# Fitting a helical minibinder to a bacterial DUF4304 protein

A phenylalanine sits on a loop of our target, offering its aromatic ring to an approaching helix. The target is a bacterial DUF4304 domain-containing protein, and the site runs from that ring across a set of strands, with arginines on the nearby loops.

Target sequence: MQPRELCEKAWQEIASHFPDFKVTKKGQNLKKISKNKDLTFEILFQASRHNYSCSAEFSVHFSIHSKSMAKANINNGFIYGGELESLIDRGRIFRWFPLTGASYQHSVNEIIELLEKYILPICENFEDTKTNIQNILNGDAKSIDLFYYIYFLMEKIVLNNI

Starting binder, 88 residues long: MSEEDERYMRRALQKARENYQWAKDLYESGNYDKDELESIIETNIGIIDIAKPELNALNTGGDPIAEELIERFSEVEDKNKELLRKVQ

The two are predicted to dock like this:
């Protein structure tokens, strides 16, 4: 099986575990729209440029974009994201997930577990607009990212606008 | 920005340059599947669109290193967009 086909097989297998996400590009892109329709949660897989006859591996990326922030020309709508291992380990590392031989099933299972354990809860947290606004107002917000504050303060204004 | 953040982002920029060169080499070879090459280029752009906003978050107080890196990522992004137009 060619390295690209092996990547696409793994991406589609991973995607099958996340039915709330719309799948495009043969599993390479997983997208979920928030309940208020403003946020897009995206999981993106990047095949390694070293993938050829005997090598297949890819990296995993996550992002959150806001349509309202994009319309306001704020950070192109980007709120939060990065490479998966950097987001969960905070060690600022790059990780490639190998797919050759016995590594295939191990990599697919590990990615599913990491996405379920760390990424899905982030998506659910961003859905909770009232709690995030309240945490910001009370000084209890744990994030120091400027765009997290900008997004939820914009949402507060929208909710209060009659 | 911290030295760790700078090292990480410089490695990310190196990866972005190498991924562009890979796509360009495939295009120039004439030996590629069109949908696959489009996907490679679109993914290159998507990852740069994550990296640049991350640099903006690190660019508190007008950090000249972050501003330089944003410009370098923008250059690579523009090259990918130009290549994508040729493939499509």
């Amino acid at each position: 099986m060619q390295p690209r086909e092996l990547c696409e097989k793994a991406w589609q297998e991973i995607a099958s575990h996340f039915p709330d996400f719309k799948v495009t590009k043969k599993g390479q892109n997983l997208k979920k729209i928030s309940k208020n329709k403003d946020l897009t949660f995206e999981i993106l897989f990047q095949a390694s440029r070293h993938n050829y006859s005997c090598s297949a591996e890819f990296s995993v990326h996550f992002s959150i974009h806001s349509k309202s922030m994009a319309k306001a020309n704020i950070n192109n709508g980007f709120i939060y994201g990065g490479e998966l291992e950097s987001l969960i380990d905070r060690g600022r590392i790059f990780r490639w997930f190998p797919l050759t031989g016995a590594s295939y099933q191990h990599s697919v299972n590990e990615i599913i577990e990491l996405l379920e354990k760390y990424i899905l809860p982030i998506c659910e947290n961003f859905e909770d607009t009232k709690t995030n606004i309240q945490n910001i107002l009370n000084g209890d917000a744990k994030s120091i990212d400027l765009f997290y504050y900008i997004y939820f303060l914009m949402e507060k204004i929208v909710l209060n606008n009659i | 920005m911290s030295e760790e953040d700078e090292r990480y982002m410089r490695r990310a920029l190196q990866k972005a340059r190498e991924n562009y060169q890979w796509a360009k080499d495939l295009y120039e070879s004439g030996n590629y599947d069109k949908d696959e090459l489009e996907s490679i280029i679109e993914t290159n752009i998507g990852i740069i669109d994550i990296a640049k906003p991350e640099l903006n978050a690190l660019n508190t107080g007008g950090d000249p290193i972050a501003e330089e890196l944003i410009e370098r990522f923008s250059e690579v992004e523009d090259k990918n967009k130009e290549l994508l137009r040729k493939v499509q």

Every structure here is computed, and every verdict on binding is a prediction from the modelled interface, not a measurement.

The binder meets the target with two helices. Helix 1 lies against the phenylalanine, F94, and the target's R49 and R92. Helix 2 crosses the strands, reaching from target R4 to F78 and F147. We compare each mutant with the reference, meaning the best design so far, and every swap is in the binder.

## 1. N19Y

What happens if N19, on helix 1, becomes a tyrosine? The mutant ranks far lower. The asparagine only grazes target Q46 and R49, and with tyrosine there the binder cannot be placed reliably. We have no new contacts to inspect, but the ring may be too bulky for this polar spot. N19 stays.

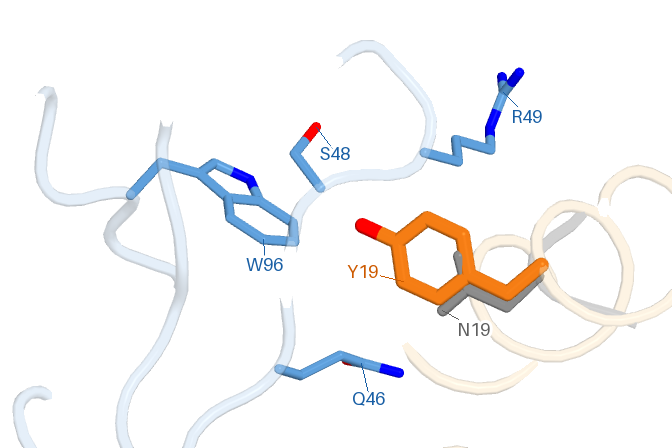
N19Y laid onto the reference pose near target Q46, S48, R49 and W96, with the old side chain gray, the new one orange and target residues blue. The close-ups each come from a single predicted structure, whose polar contacts are dashed; the text follows the consensus of the predictions, so the two can differ.

## 2. I50M

Does it matter whether position 50, on helix 2, holds a branched isoleucine or a flexible methionine? I50M is predicted to be neutral. Isoleucine rests against target S63 and F78, and methionine keeps both while reaching H61. Nearby, binder E54 gains a salt bridge to target R92. Extra contacts, then, need not raise a design's rank, and the reference keeps I50.

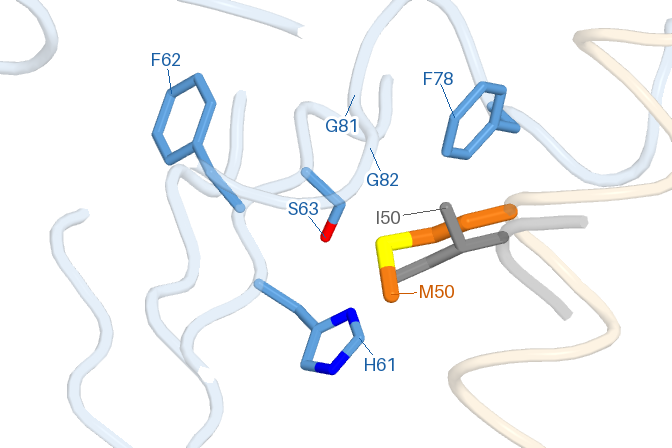
I50M beside target H61, S63 and F78.

## 3. K15F and A57G

How about K15F on helix 1 together with A57G on helix 2? The pair is predicted to be strongly deleterious. In the reference, K15 forms a salt bridge with target E83 and leans on F94 and W96, while A57 just brushes target F147. The mutant has no trustworthy pose. Phenylalanine removes a charge pair and glycine tends to loosen helices, so either swap could be responsible. Neither is kept.

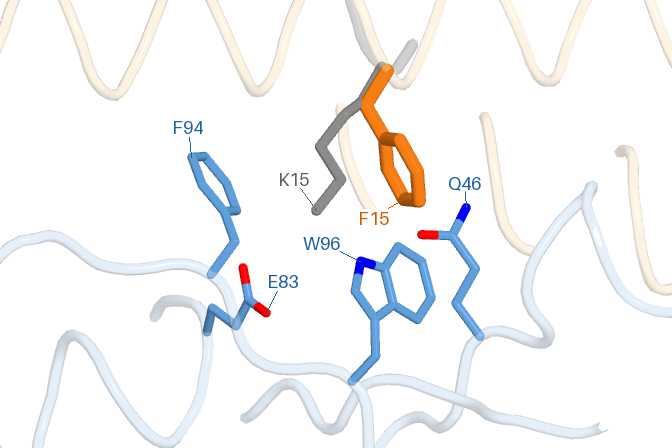
K15F laid onto the reference pose among target Q46, E83, F94 and W96.

## 4. N19D

Suppose position 19 keeps its size but takes a negative charge: what does N19D do? It ranks higher and becomes the reference. Where asparagine made only glancing contact, aspartate hydrogen-bonds to target Q46, and binder K15 gains a hydrogen bond to that same glutamine. A short hydrogen-bond acceptor seems to fit where tyrosine did not, and the positive charge of target R49 nearby probably suits an acid.

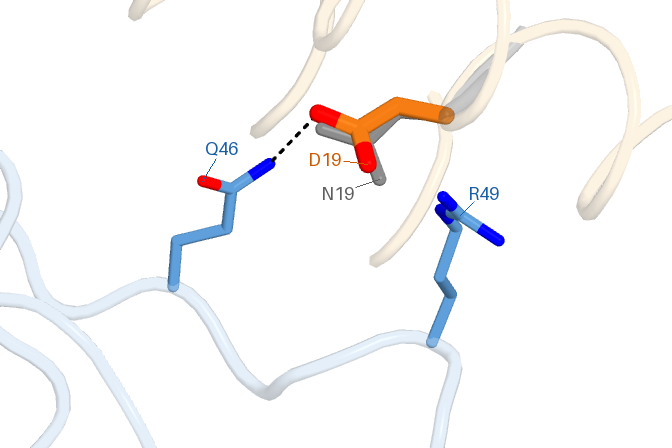
N19D with target Q46 and R49.

## 5. E18H

Can histidine stand in for the glutamate next door on helix 1? E18H ranks lower. Glutamate both lies against target R49 and forms a salt bridge with it, whereas histidine, usually uncharged, keeps only the packing. The missing charge pair is a tempting explanation, though one mutant cannot separate it from the effect of adding a ring. We keep E18.

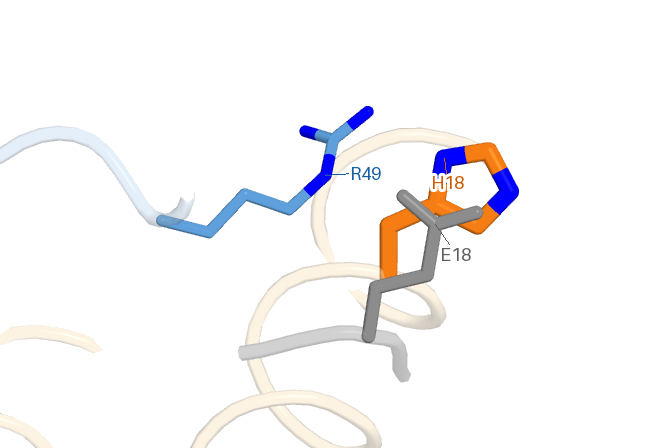
E18H next to target R49.

## 6. P53H

And what does a histidine do on helix 2, in place of P53? P53H is predicted to be beneficial, and we carry it forward. In the reference, proline sits against target N75 and F78. Histidine preserves both contacts and adds a hydrogen bond to the backbone of N75, which proline's side chain cannot make. Removing a proline may also steady the helix.

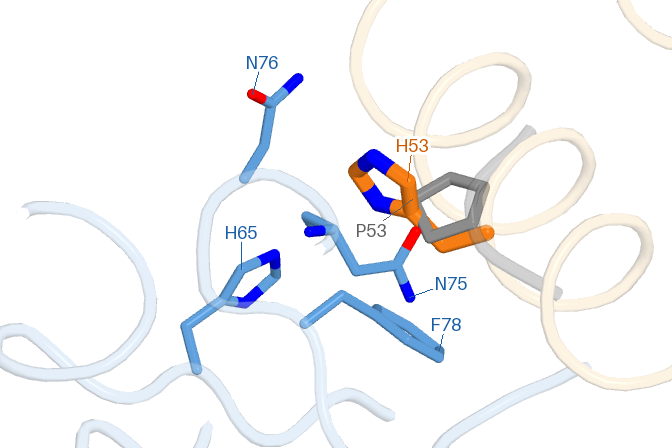
P53H with target H65, N75, N76 and F78.

## 7. D19Q and S39W

What if both helices receive a larger residue, D19Q on the first and S39W on the second? This mutant ranks far below the reference and is dropped. By now D19 has a salt bridge to target R49 as well as its bond to Q46, while S39 lightly touches target R4, K25 and Q28. After the swaps, no dependable pose emerges. Glutamine gives up the charge and tryptophan may crowd its neighbours, but we cannot divide the blame.

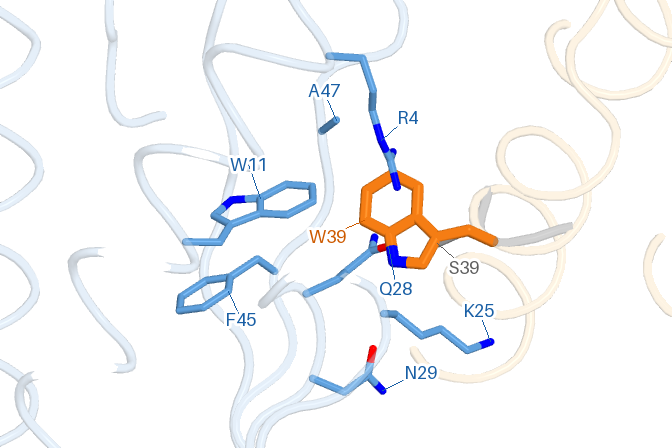
S39W laid onto the reference pose, with target residues including R4, K25 and Q28.

## 8. H53E

Would glutamate serve at position 53? H53E is predicted to be highly deleterious. Histidine's hydrogen bond to the target N75 backbone disappears, along with its packing against N75 and F78. The binder adopts a different pose, in which E53 meets target L146. Since proline and histidine both sit on the original patch, it may prefer an uncharged ring to a carboxylate. H53 remains.

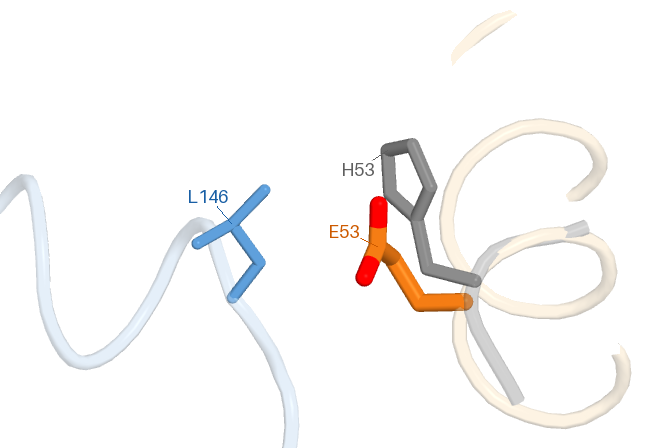
H53E near target L146, with the old binder laid onto the new pose.

## 9. E36K

What follows from reversing a charge early in helix 2, with E36K? The design ranks much lower. E36 lies against target R4, and the lysine mutant has no reliable placement. The modelled contact is not a salt bridge, but putting a positive side chain beside an arginine plausibly brings repulsion. The glutamate stays.

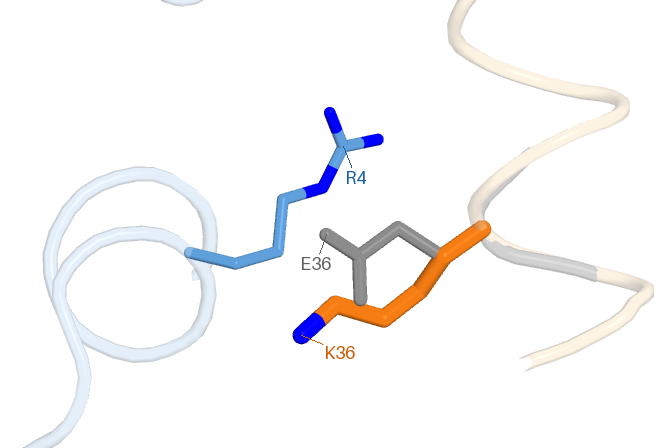
E36K laid onto the reference pose beside target R4.

## 10. E18N and D49E

How does the binder fare with E18N on helix 1 and D49E on helix 2? Together they are predicted to be neutral, and neither is adopted. N18 still rests on target R49 but loses the salt bridge. Binder position 49 trades faint contact with target H65 and N76 for faint contact with F78.

Notice that E18H lost the same bridge and ranked lower. Perhaps histidine carries a cost of its own, or perhaps D49E compensates here. The contacts do not settle it.

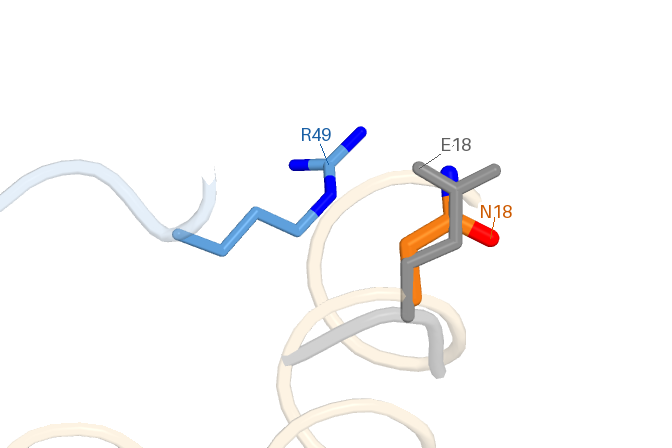
E18N next to target R49.

## 11. K34P

What would you expect from K34P, a proline near the start of helix 2? It ranks about level with the reference. Neither lysine nor proline makes lasting contact with the target, and proline is often tolerated in the first turn of a helix, which may explain the indifference. The reference retains K34.

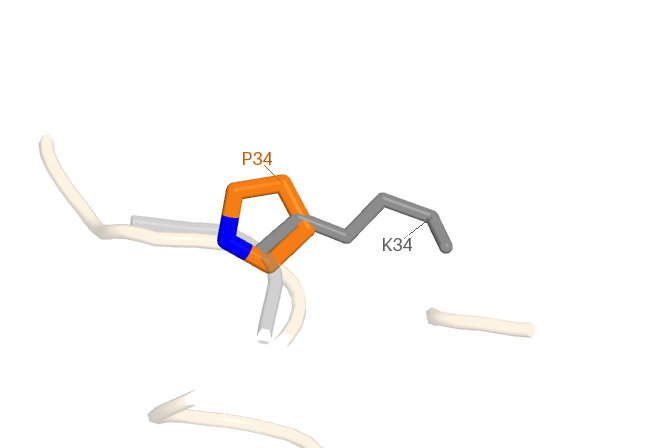
K34P, with no target residue near enough to be drawn.

## 12. K15D and I50M

What happens when a charge reversal on helix 1, K15D, accompanies I50M? The mutant ranks higher, and both swaps enter the reference. K15 was hydrogen-bonded to target Q46 and lay against F94 and W96, whereas D15 forms a salt bridge with target R49. Position 50 shifts its packing from target S63 and F78 to H61.

Binder D15, E18 and D19 now make an acidic cluster by that arginine. Because I50M alone was neutral, it is tempting to credit K15D, but that comparison used an earlier reference, so the gain belongs to the pair.

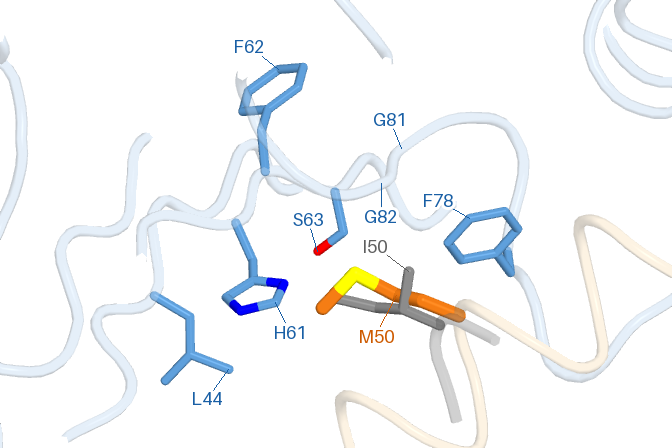
I50M among target L44, H61, S63 and F78.

## 13. R17I

Does replacing an arginine in this stretch of helix 1 with a hydrophobic residue change anything? R17I is predicted to be neutral. Although close in sequence to the acidic cluster, position 17 has no persistent target contact with either side chain. Neighbours along a helix point in different directions, so this one probably faces away. We leave R17 in place.

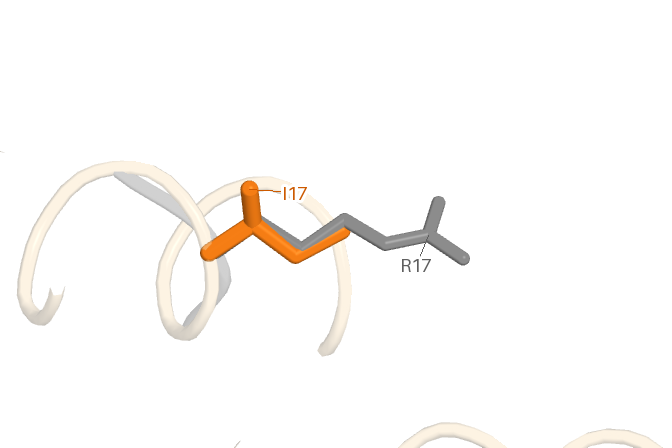
R17I, with no target residue within drawing range.

## 14. T43A and N44Q

What about shortening one side chain on helix 2 and lengthening the next, with T43A and N44Q? The combination is predicted to be beneficial and becomes the reference. T43 hydrogen-bonded to target Q28 and pressed against L44 and Q46, while alanine only skims Q28, L44 and F45. Binder Q44 just reaches target Q46, where asparagine had no steady partner.

Elsewhere, binder S39 gains a backbone hydrogen bond with target Q28, and M50 gains packing against target L44 and S63, although binder W22 loses target S48. A smaller residue at 43 may let the helix settle differently on the strands, but neither swap is tested alone.

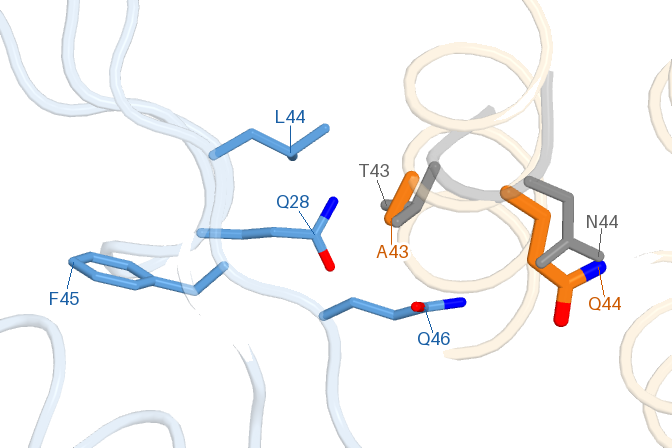
T43A and N44Q with target Q28, L44, F45 and Q46.

## 15. Y8L

Can leucine do the job of the tyrosine at position 8 on helix 1? Y8L ranks lower and is set aside. Tyrosine hydrogen-bonds to target E83 and lies against R92 and F94, and leucine keeps only R92. The loss spreads: binder E4 leaves target R92, and binder R11 and A12 leave F94. The ring and its hydroxyl appear to hold this end of the helix against the loop.

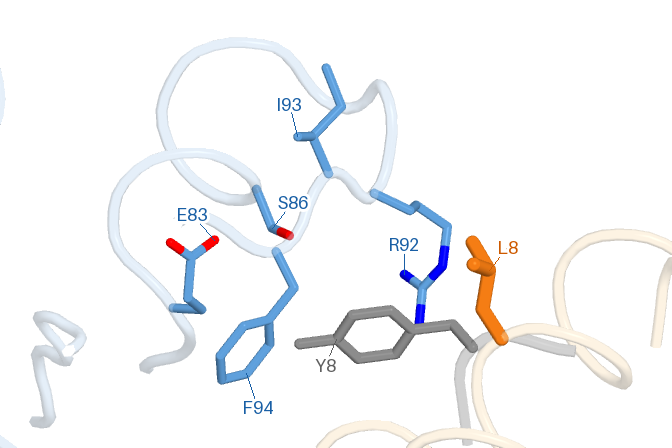
Y8L near target E83, R92 and F94.

## What the target asks of a binder

The best design is the mutant from trial 14, which carries K15D, N19D, T43A, N44Q, I50M and P53H. It ranks far higher than the start, and its interface is predicted with confidence.

Final sequence: MSEEDERYMRRALQDAREDYQWAKDLYESGNYDKDELESIIEAQIGIIDMAKHELNALNTGGDPIAEELIERFSEVEDKNKELLRKVQ

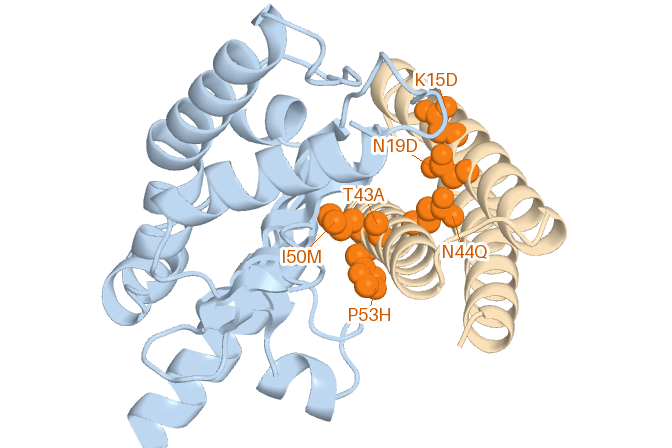
The final complex, with the target pale blue, the binder pale orange and side chains that differ from the start as orange spheres.

On helix 1, the predictions favor tyrosine at 8, touching target E83, R92 and F94, supported by binder E4 and D5 at R92 and by R11 and A12 at F94. They also favor acids at 15, 18 and 19 around target R49, with binder W22 alongside. The evidence is clearest for aspartate at 19, which also bonds to target Q46, and mixed for the charge at 18.

On helix 2, the favored design places glutamates at 36 and 42 against target R4 and K25, small residues at 39 and 43 near target Q28, and hydrophobic side chains at 47 and 50 on the strands around target H61. Histidine at 53 covers target N75 and F78, and E54 pairs with target R92. Binder N56 bonds to target N75 and joins A57 against F147.

The predictions argue against tyrosine at 19, leucine at 8, histidine at 18, lysine at 36 and glutamate at 53. They also disfavor K15F with A57G, and D19Q with S39W, though those warnings apply to the swaps as pairs.